# Shaping a nanobody against a Natrinema RiPP protein

The target is a CGCGG family rSAM-modified RiPP protein from Natrinema, and the sequence used may be just one domain of it. The site spans a helical stretch rich in acidic residues, neighboring strands and adjoining loops. The binder is a 121-residue nanobody, and both chains are numbered sequentially, without an antibody numbering scheme.

Target: MTDDSGAESATRREHDASWSANLEGPEHAMDRDLIVEQSKDAIAQTAAGYHVNLVTHGDHGHPETYLWDELEAAFDDVRLEYVDRCGCGGHVTRVHVGGD

Starting nanobody: QVQLVESGGGLVQAGGSLRLSCAASGFTVSDASLWWYRQAPGKEREWVAAIFAADGSIWYADSVKGRFTISRDNAKNTVYLQMNSLKPEDTAVYYCNVKRQVSEYKRRSYWGQGTQVTVSA

Folding the sequences together gives this model.
């Protein structure tokens, strides 16, 4: 359940199915740190055994250059996979949440 | 068992060129994201070039774009950094780094010992 409104583009709801977080809005183009923080939020809301696709704004380049180390520092049981550039121009990192 | 050994550093005049090599063992370079980092005295370590495992794409930091070229030779299991048009601000210890998946939910980072590059004015 989300009780926070504002500039966040990613949902804070718990996800017990695989899903995509849209991190390529105008606010993301101007704020790479927001992408990092909202990526962490999206992973935290993803149940073990499922994945979230992080669709990051293309203006910041390949997400492995700025995002992946941050995610691996924050979470012990994730597997990161670069899927592709989406048709929208962003980059797609698939994060598989392990556990148990 | 993963080992990275850098070589090719040295002293060079501004405007000159050097080619760094990173000989890898214990894994196959085609299976890993391959990086060059550098660290100047009193500064934080920064990446300068990378080849990413997933798509083979090549990326450069803005400070070296157009001057440095990363490449690999899979047969020799070796990563290279060709550095052209060197400037005094390129003076640093250069590190080879690989990032590879070592289990389903773990990716590890491995570093070489570094090689000194000194660019004189």
């Amino acid at each position: 359940m989300t009780d926070d409104s504002g500039a966040e583009s990613a949902t804070r709801r718990e996800h017990d199915a695989s899903w995509s977080a849209n991190l390529e809005g105008p606010e993301h183009a101007m704020d790479r740190d927001l992408i990092v923080e909202q990526s962490k939020d999206a992973i935290a809301q993803t149940a073990a055994g499922y994945h979230v696709n992080l669709v990051t704004h293309g203006d910041h380049g390949h997400p492995e250059t700025y995002l992946w180390d941050e995610l691996e520092a924050a979470f012990d049981d994730v597997r990161l996979e670069y899927v592709d550039r989406c048709g929208c121009g962003g980059h797609v990192t698939r994060v598989h949440v392990g556990g148990d | 068992q993963v080992q990275l050994v850098e070589s090719g550093g040295g002293l060079v005049q501004a405007g000159g060129s050097l080619r760094l090599s990173c000989a890898a063992s214990g894994f196959t370079v085609s299976d890993a994201s391959l990086w060059w980092y550098r660290q100047a005295p009193g500064k934080e370590r920064e990446w300068v070039a990378a080849i990413f495992a997933a798509d083979g794409s090549i990326w450069y930091a803005d400070s070296v774009k157009g001057r440095f070229t990363i490449s690999r030779d899979n047969a020799k299991n070796t990563v290279y950094l060709q550095m052209n048009s060197l400037k005094p601000e390129d003076t640093a210890v250069y590190y080879c780094n690989v990032k590879r998946q070592v289990s389903e939910y773990k990716r590890r980072s491995y570093w070489g010992q570094g090689t000194q590059v000194t660019v004189s004015a």

All structures and effects on binding here are computed, not measured, with each verdict reflecting how a structure prediction model rates the interface. Each round modifies the current lead, initially the starting nanobody, and is compared with it.

## Round 1: S33R

The binder's S33, in CDR1, hydrogen-bonds to E64 on the target helix. Replacing it with arginine is predicted to be neutral, so serine stays. R33 forms a salt bridge with E64, but the binder's R107 loses its own, and binder D55 leaves target Y82. The new charge pair probably just replaces an existing one.

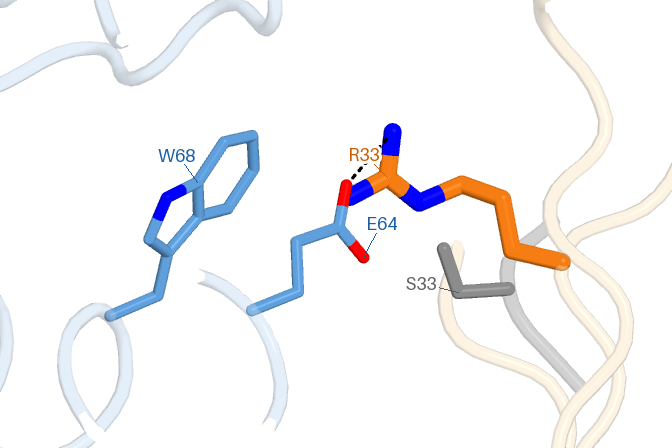
S33R beside target E64 and W68, with the old side chain gray, the new one orange and target residues blue. Only one of the repeated predictions is pictured each time, with dashes for its possible hydrogen bonds; a bond that most other predictions lack is treated as absent in the text.

## Round 2: Y105E

In CDR3, Y105 lies against target D77, V78, R79 and G98. With glutamate here, predicted affinity is far lower. The model cannot place the binder with confidence, so there are no new contacts to read. Losing a broad ring while bringing negative charge near D77 is a plausible cause.

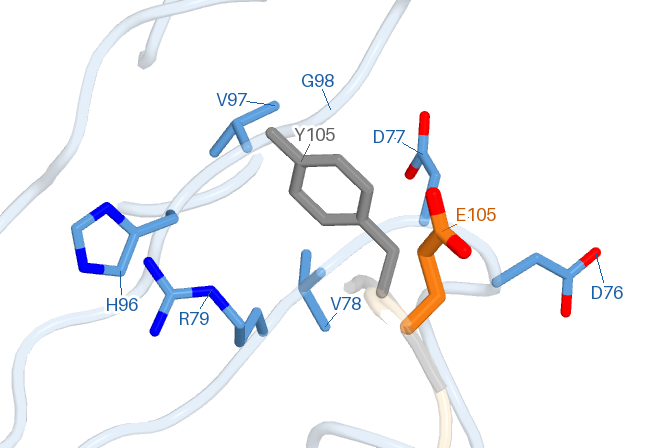
Y105E with target D77, V78, R79, G98 and their neighbors.

## Round 3: R107K

R107 of CDR3 forms salt bridges with target E64, D69 and E72 and rests against W68 and E72. The change to lysine is predicted to be deleterious. K107 reaches only E72, and binder S33 loses its hydrogen bond to E64. Arginine's broad guanidinium group can likely span this acidic cluster in a way that lysine's compact amine cannot.

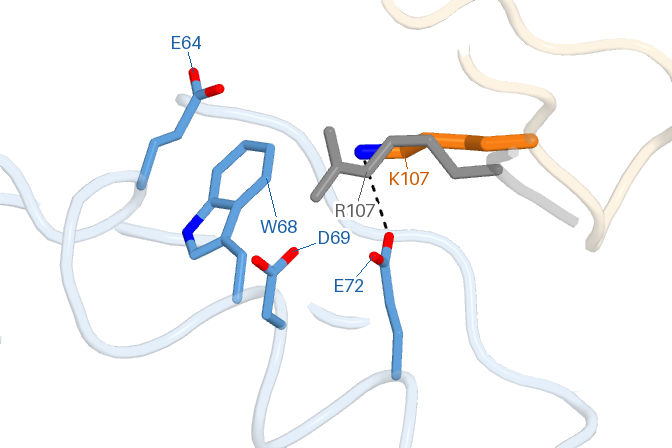
R107K with target E64, W68, D69 and E72.

## Round 4: A54S and E104F

A54 in CDR2 rests on target Y82, while E104 in CDR3 only grazes target R79. The double change ranks better and becomes the current lead. S54 keeps the Y82 contact. F104 lies against R79 and makes a backbone hydrogen bond to it, and binder Q101 now meets R79 too. Aromatic rings pack well against arginine, which may help here, but neither change is tested alone.

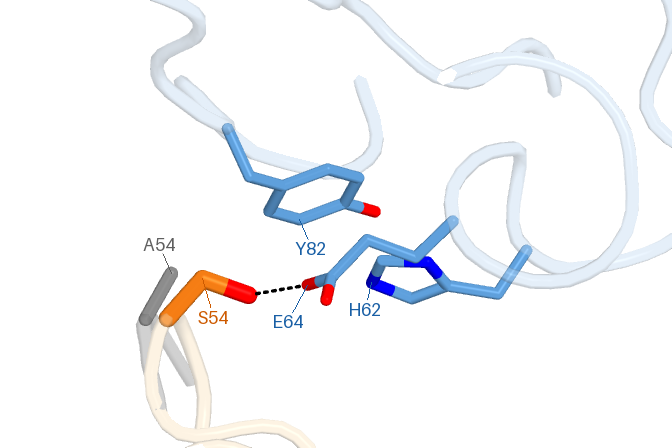
A54S with target H62, E64 and Y82.

## Round 5: F52W

F52 in CDR2 sits against target H62, E64 and T65, where a loop enters the helix. Tryptophan is strongly disfavored by the calculation, and no reliable binding arrangement emerges. The larger indole may not fit this space.

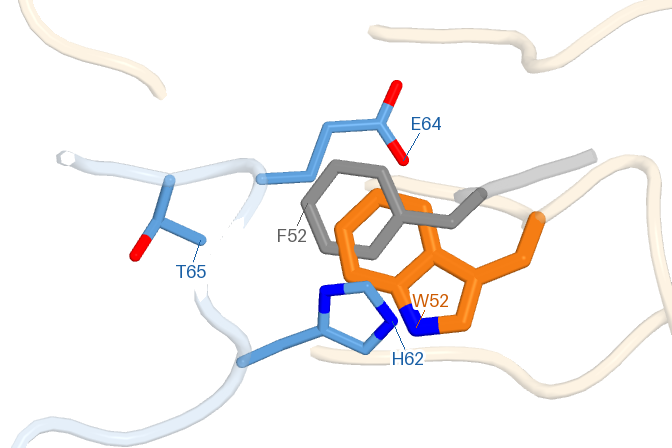
F52W with target H62, E64 and T65.

## Round 6: Y105L

In the current lead, Y105 covers target D77, V78, R79, V97 and G98. A leucine at this position ranks worse. L105 retains only V78 and R79, and the hydrogen bond from binder S33 to target E64 disappears. Hydrophobicity alone seems insufficient without the reach of the ring.

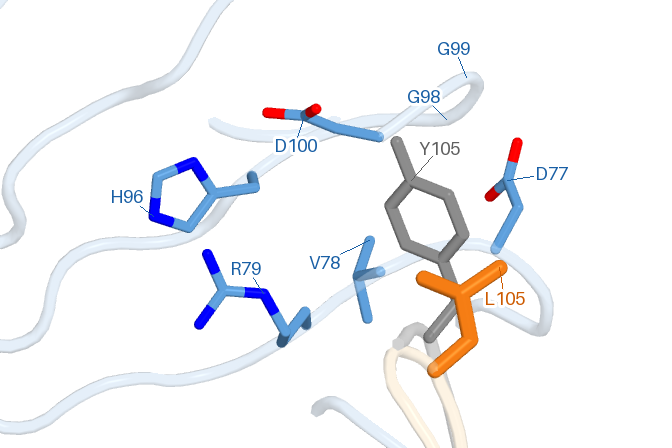
Y105L among target D77, V78, R79, H96, G98 and nearby residues.

## Round 7: Y105V

The same tyrosine, stretching from target D77 across to V97 and G98, now becomes valine. Predicted affinity is lower. V105 touches just D77 and V78. Like leucine, it appears too short to bridge the neighboring strands, though both cost less than glutamate.

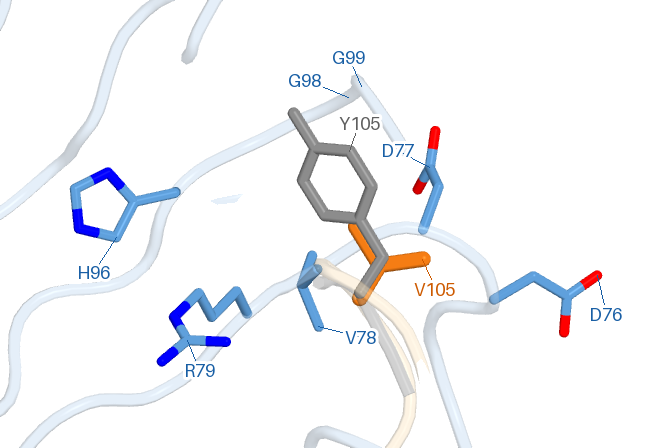
Y105V among target D77, V78, R79, H96, G98 and nearby residues.

## Round 8: D55F

D55 in CDR2 lies against target Y82. Phenylalanine here is predicted to be strongly deleterious. F55 keeps Y82 and also reaches target D84, so the contacts do not explain the drop. Aspartate often stabilizes tight turns, and the CDR2 loop may depend on it.

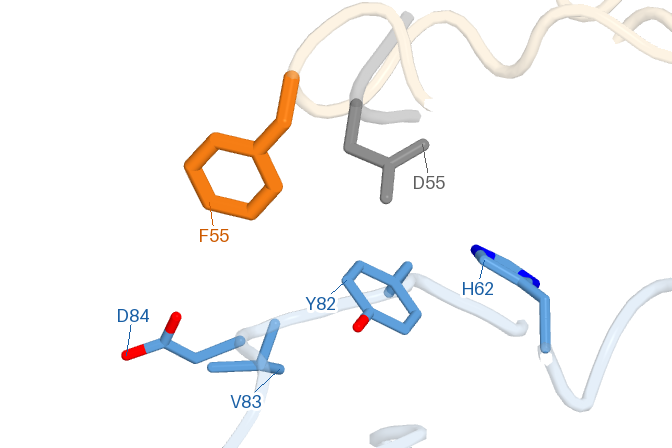
D55F with target H62, Y82, V83 and D84.

## Round 9: Q101W

Q101 in CDR3 contacts target R79. The change to tryptophan is predicted to be beneficial and joins the current lead. W101 covers both R79 and L80. Nearby, binder K106 gains a salt bridge with target D77 and a hydrogen bond to the backbone of D76. Reaching further along the strand may help seat the whole loop.

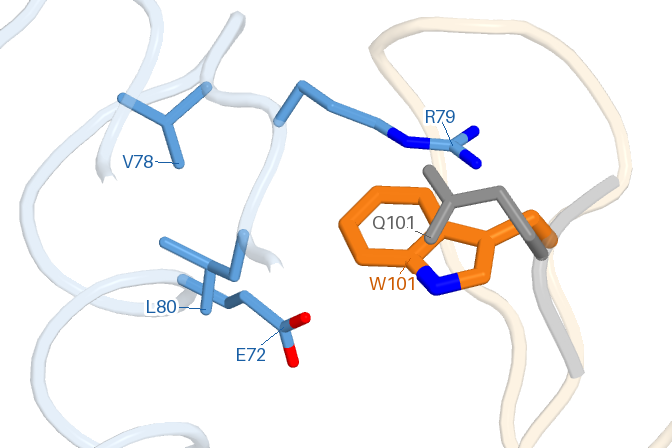
Q101W with target E72, V78, R79 and L80.

## Round 10: W59L

W59 in CDR2 rests on target G61, H62 and H91. With leucine, the design ranks far worse. L59 loses these contacts and only brushes T65. The wide indole is probably needed to cover the target's loop and the strand beside it together.

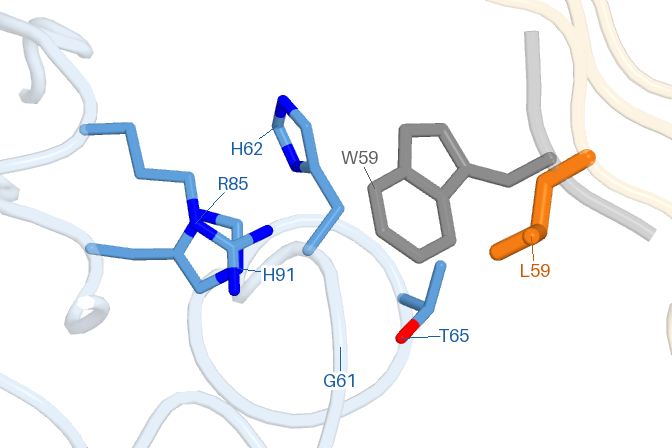
W59L with target G61, H62, T65, R85 and H91.

## Round 11: W101R and F104P

W101 lies on target R79 and L80, and F104 meets R79 through packing and a backbone hydrogen bond. Changing them to arginine and proline gives much lower predicted affinity. R101 still contacts R79 and hydrogen-bonds to the L80 backbone, but P104 scarcely reaches R79. Binder Y105 loses target V97, and K106 loses D76 and D77. Proline has no backbone NH and may distort the loop, although this round cannot separate the two changes.

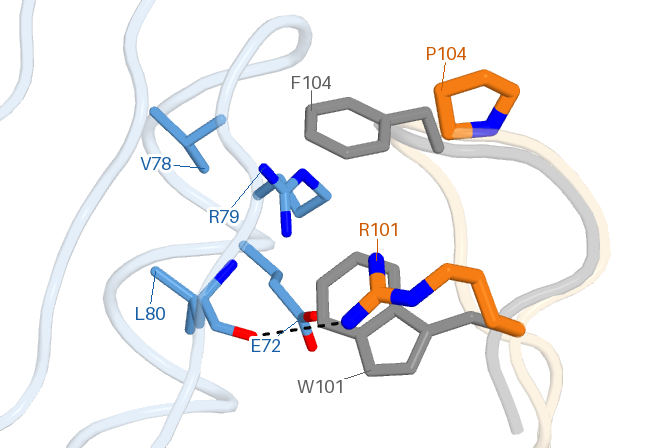
W101R and F104P with target E72, V78, R79 and L80.

## Round 12: F52L

F52, against target H62, E64 and T65, is replaced by leucine. The design ranks about the same, and the current lead keeps phenylalanine. L52 holds H62 and E64, while binder W59 picks up T65. This position seems to accept a smaller hydrophobic residue far more readily than a larger one.

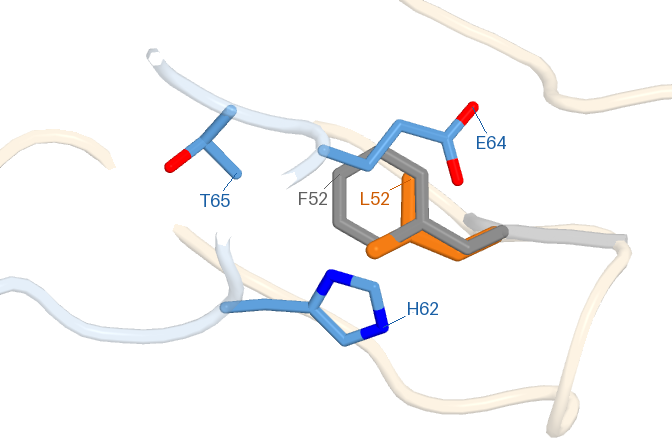
F52L with target H62, E64 and T65.

## Round 13: F52L and W101R

Leucine again replaces F52 beside target H62, E64 and T65, and arginine replaces W101 on R79 and L80. The pair is predicted to be neutral and is not carried forward. L52 behaves as before. R101 brings like charge close to R79, yet packs against it and hydrogen-bonds to the L80 backbone.

Elsewhere, binder W47 gains a hydrogen bond to the target's T65 backbone, S54 gains one to H62, and W59 meets T65. These may offset Y105 losing H96 and V97 and K106 losing D77. Position 101 thus seems to tolerate another long side chain, which points toward proline as the main liability in round 11.

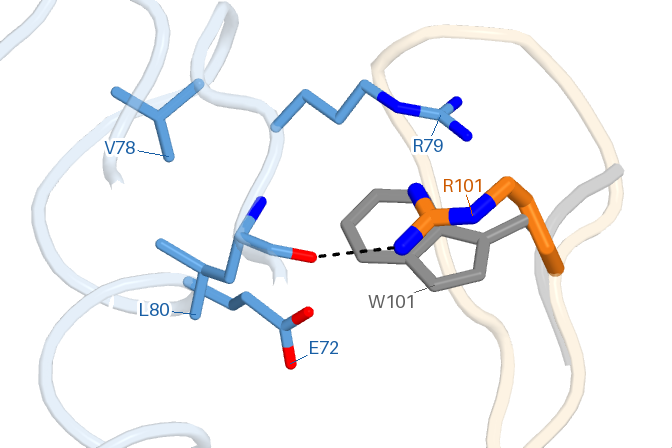
W101R with target E72, V78, R79 and L80.

## Round 14: S103G and R107K

S103 in CDR3 just skims target R79, while R107 pairs with E64, D69 and E72. Glycine and lysine together are heavily disfavored by the calculation. G103 remains marginal to the interface, and K107 again holds only E72. Binder S33, Y105 and K106 lose contacts with target E64, H96 and D76, respectively. Round 3 suggests that lysine accounts for part of the loss. Glycine may add unwanted flexibility, but it is not tested alone.

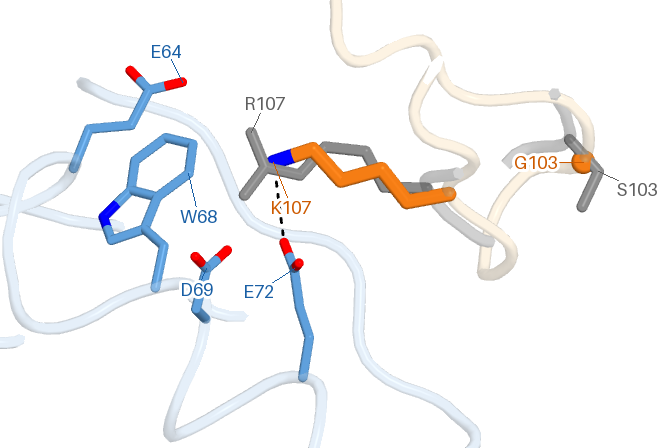
R107K and S103G with target E64, W68, D69 and E72.

## Round 15: S33T

S33, hydrogen-bonded to target E64, becomes threonine. Predicted affinity is essentially unchanged, and serine is retained. T33 makes only faint contact with E64, while binder D55 and Y105 slip off target Y82 and H96. Together with round 1, this suggests that the serine's hydrogen bond contributes little.

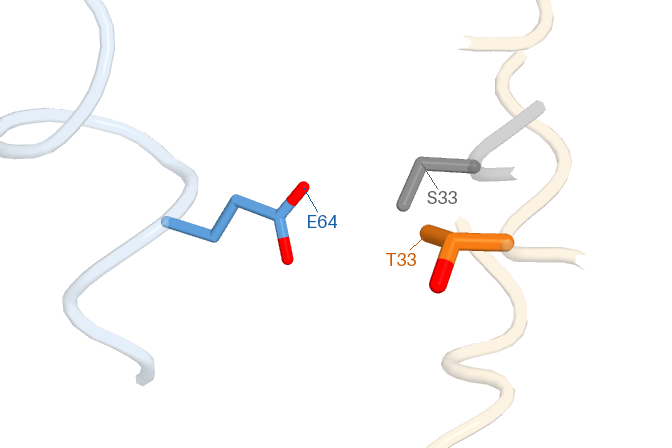
S33T beside target E64.

## Round 16: F52L and F104P

F52, on target H62, E64 and T65, becomes leucine, and F104, packed and hydrogen-bonded against R79, becomes proline. This combination ranks worse. L52 keeps H62 and E64, and binder W47 and W59 gain contacts with T65. P104, however, hardly meets R79, and Y105 and K106 lose the same contacts as in round 11. Since F52L alone is predicted to be neutral, proline is the likely cause, through loss of the ring, the backbone bond or the loop's shape.

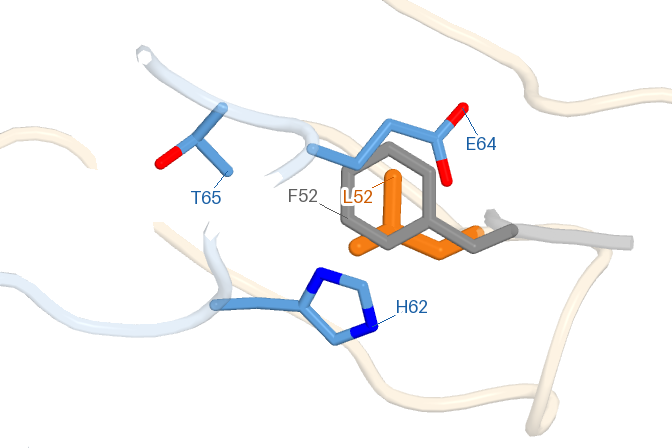
F52L with target H62, E64 and T65.

## The resulting design

The best design is the lead from round 9, carrying A54S, Q101W and E104F. It ranks far better than the starting nanobody, and its predicted interface is moderately confident.

Final nanobody: QVQLVESGGGLVQAGGSLRLSCAASGFTVSDASLWWYRQAPGKEREWVAAIFASDGSIWYADSVKGRFTISRDNAKNTVYLQMNSLKPEDTAVYYCNVKRWVSFYKRRSYWGQGTQVTVSA

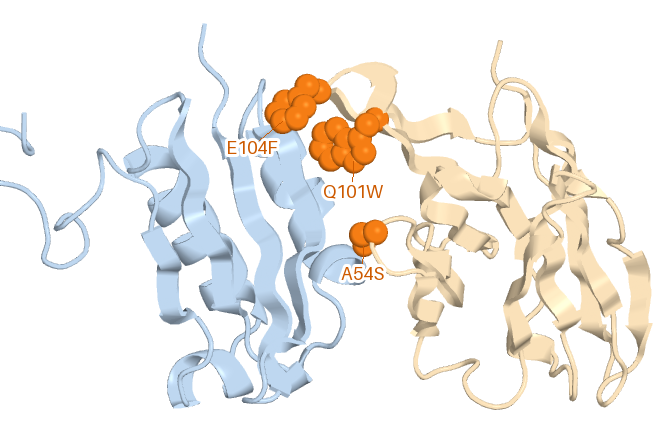
The final complex, with the target pale blue, the binder pale orange and side chains that differ from the start as orange spheres.

## What this target wants from a binder

Along the target's strands, the predictions favor large CDR3 side chains. Y105 spreads from D77 to H96, V97 and G98, while F104 and W101 cover R79 and L80, with K106 pairing with D77. Arginine is tolerated at 101, at least alongside F52L. The acidic helix face of E64, D69 and E72 favors arginine at binder position 107.

Around target H62, the predictions favor tryptophan at 59, phenylalanine or leucine at 52, and aspartate at 55, which hydrogen-bonds to H62 in the final model. Binder W35 and W47 also rest on T65 but are untested, and position 33 accepts serine, threonine or arginine.

The calculations argue against shrinking 59 or 105, placing an acid at 105, enlarging 52, and introducing phenylalanine at 55, proline at 104 or lysine at 107.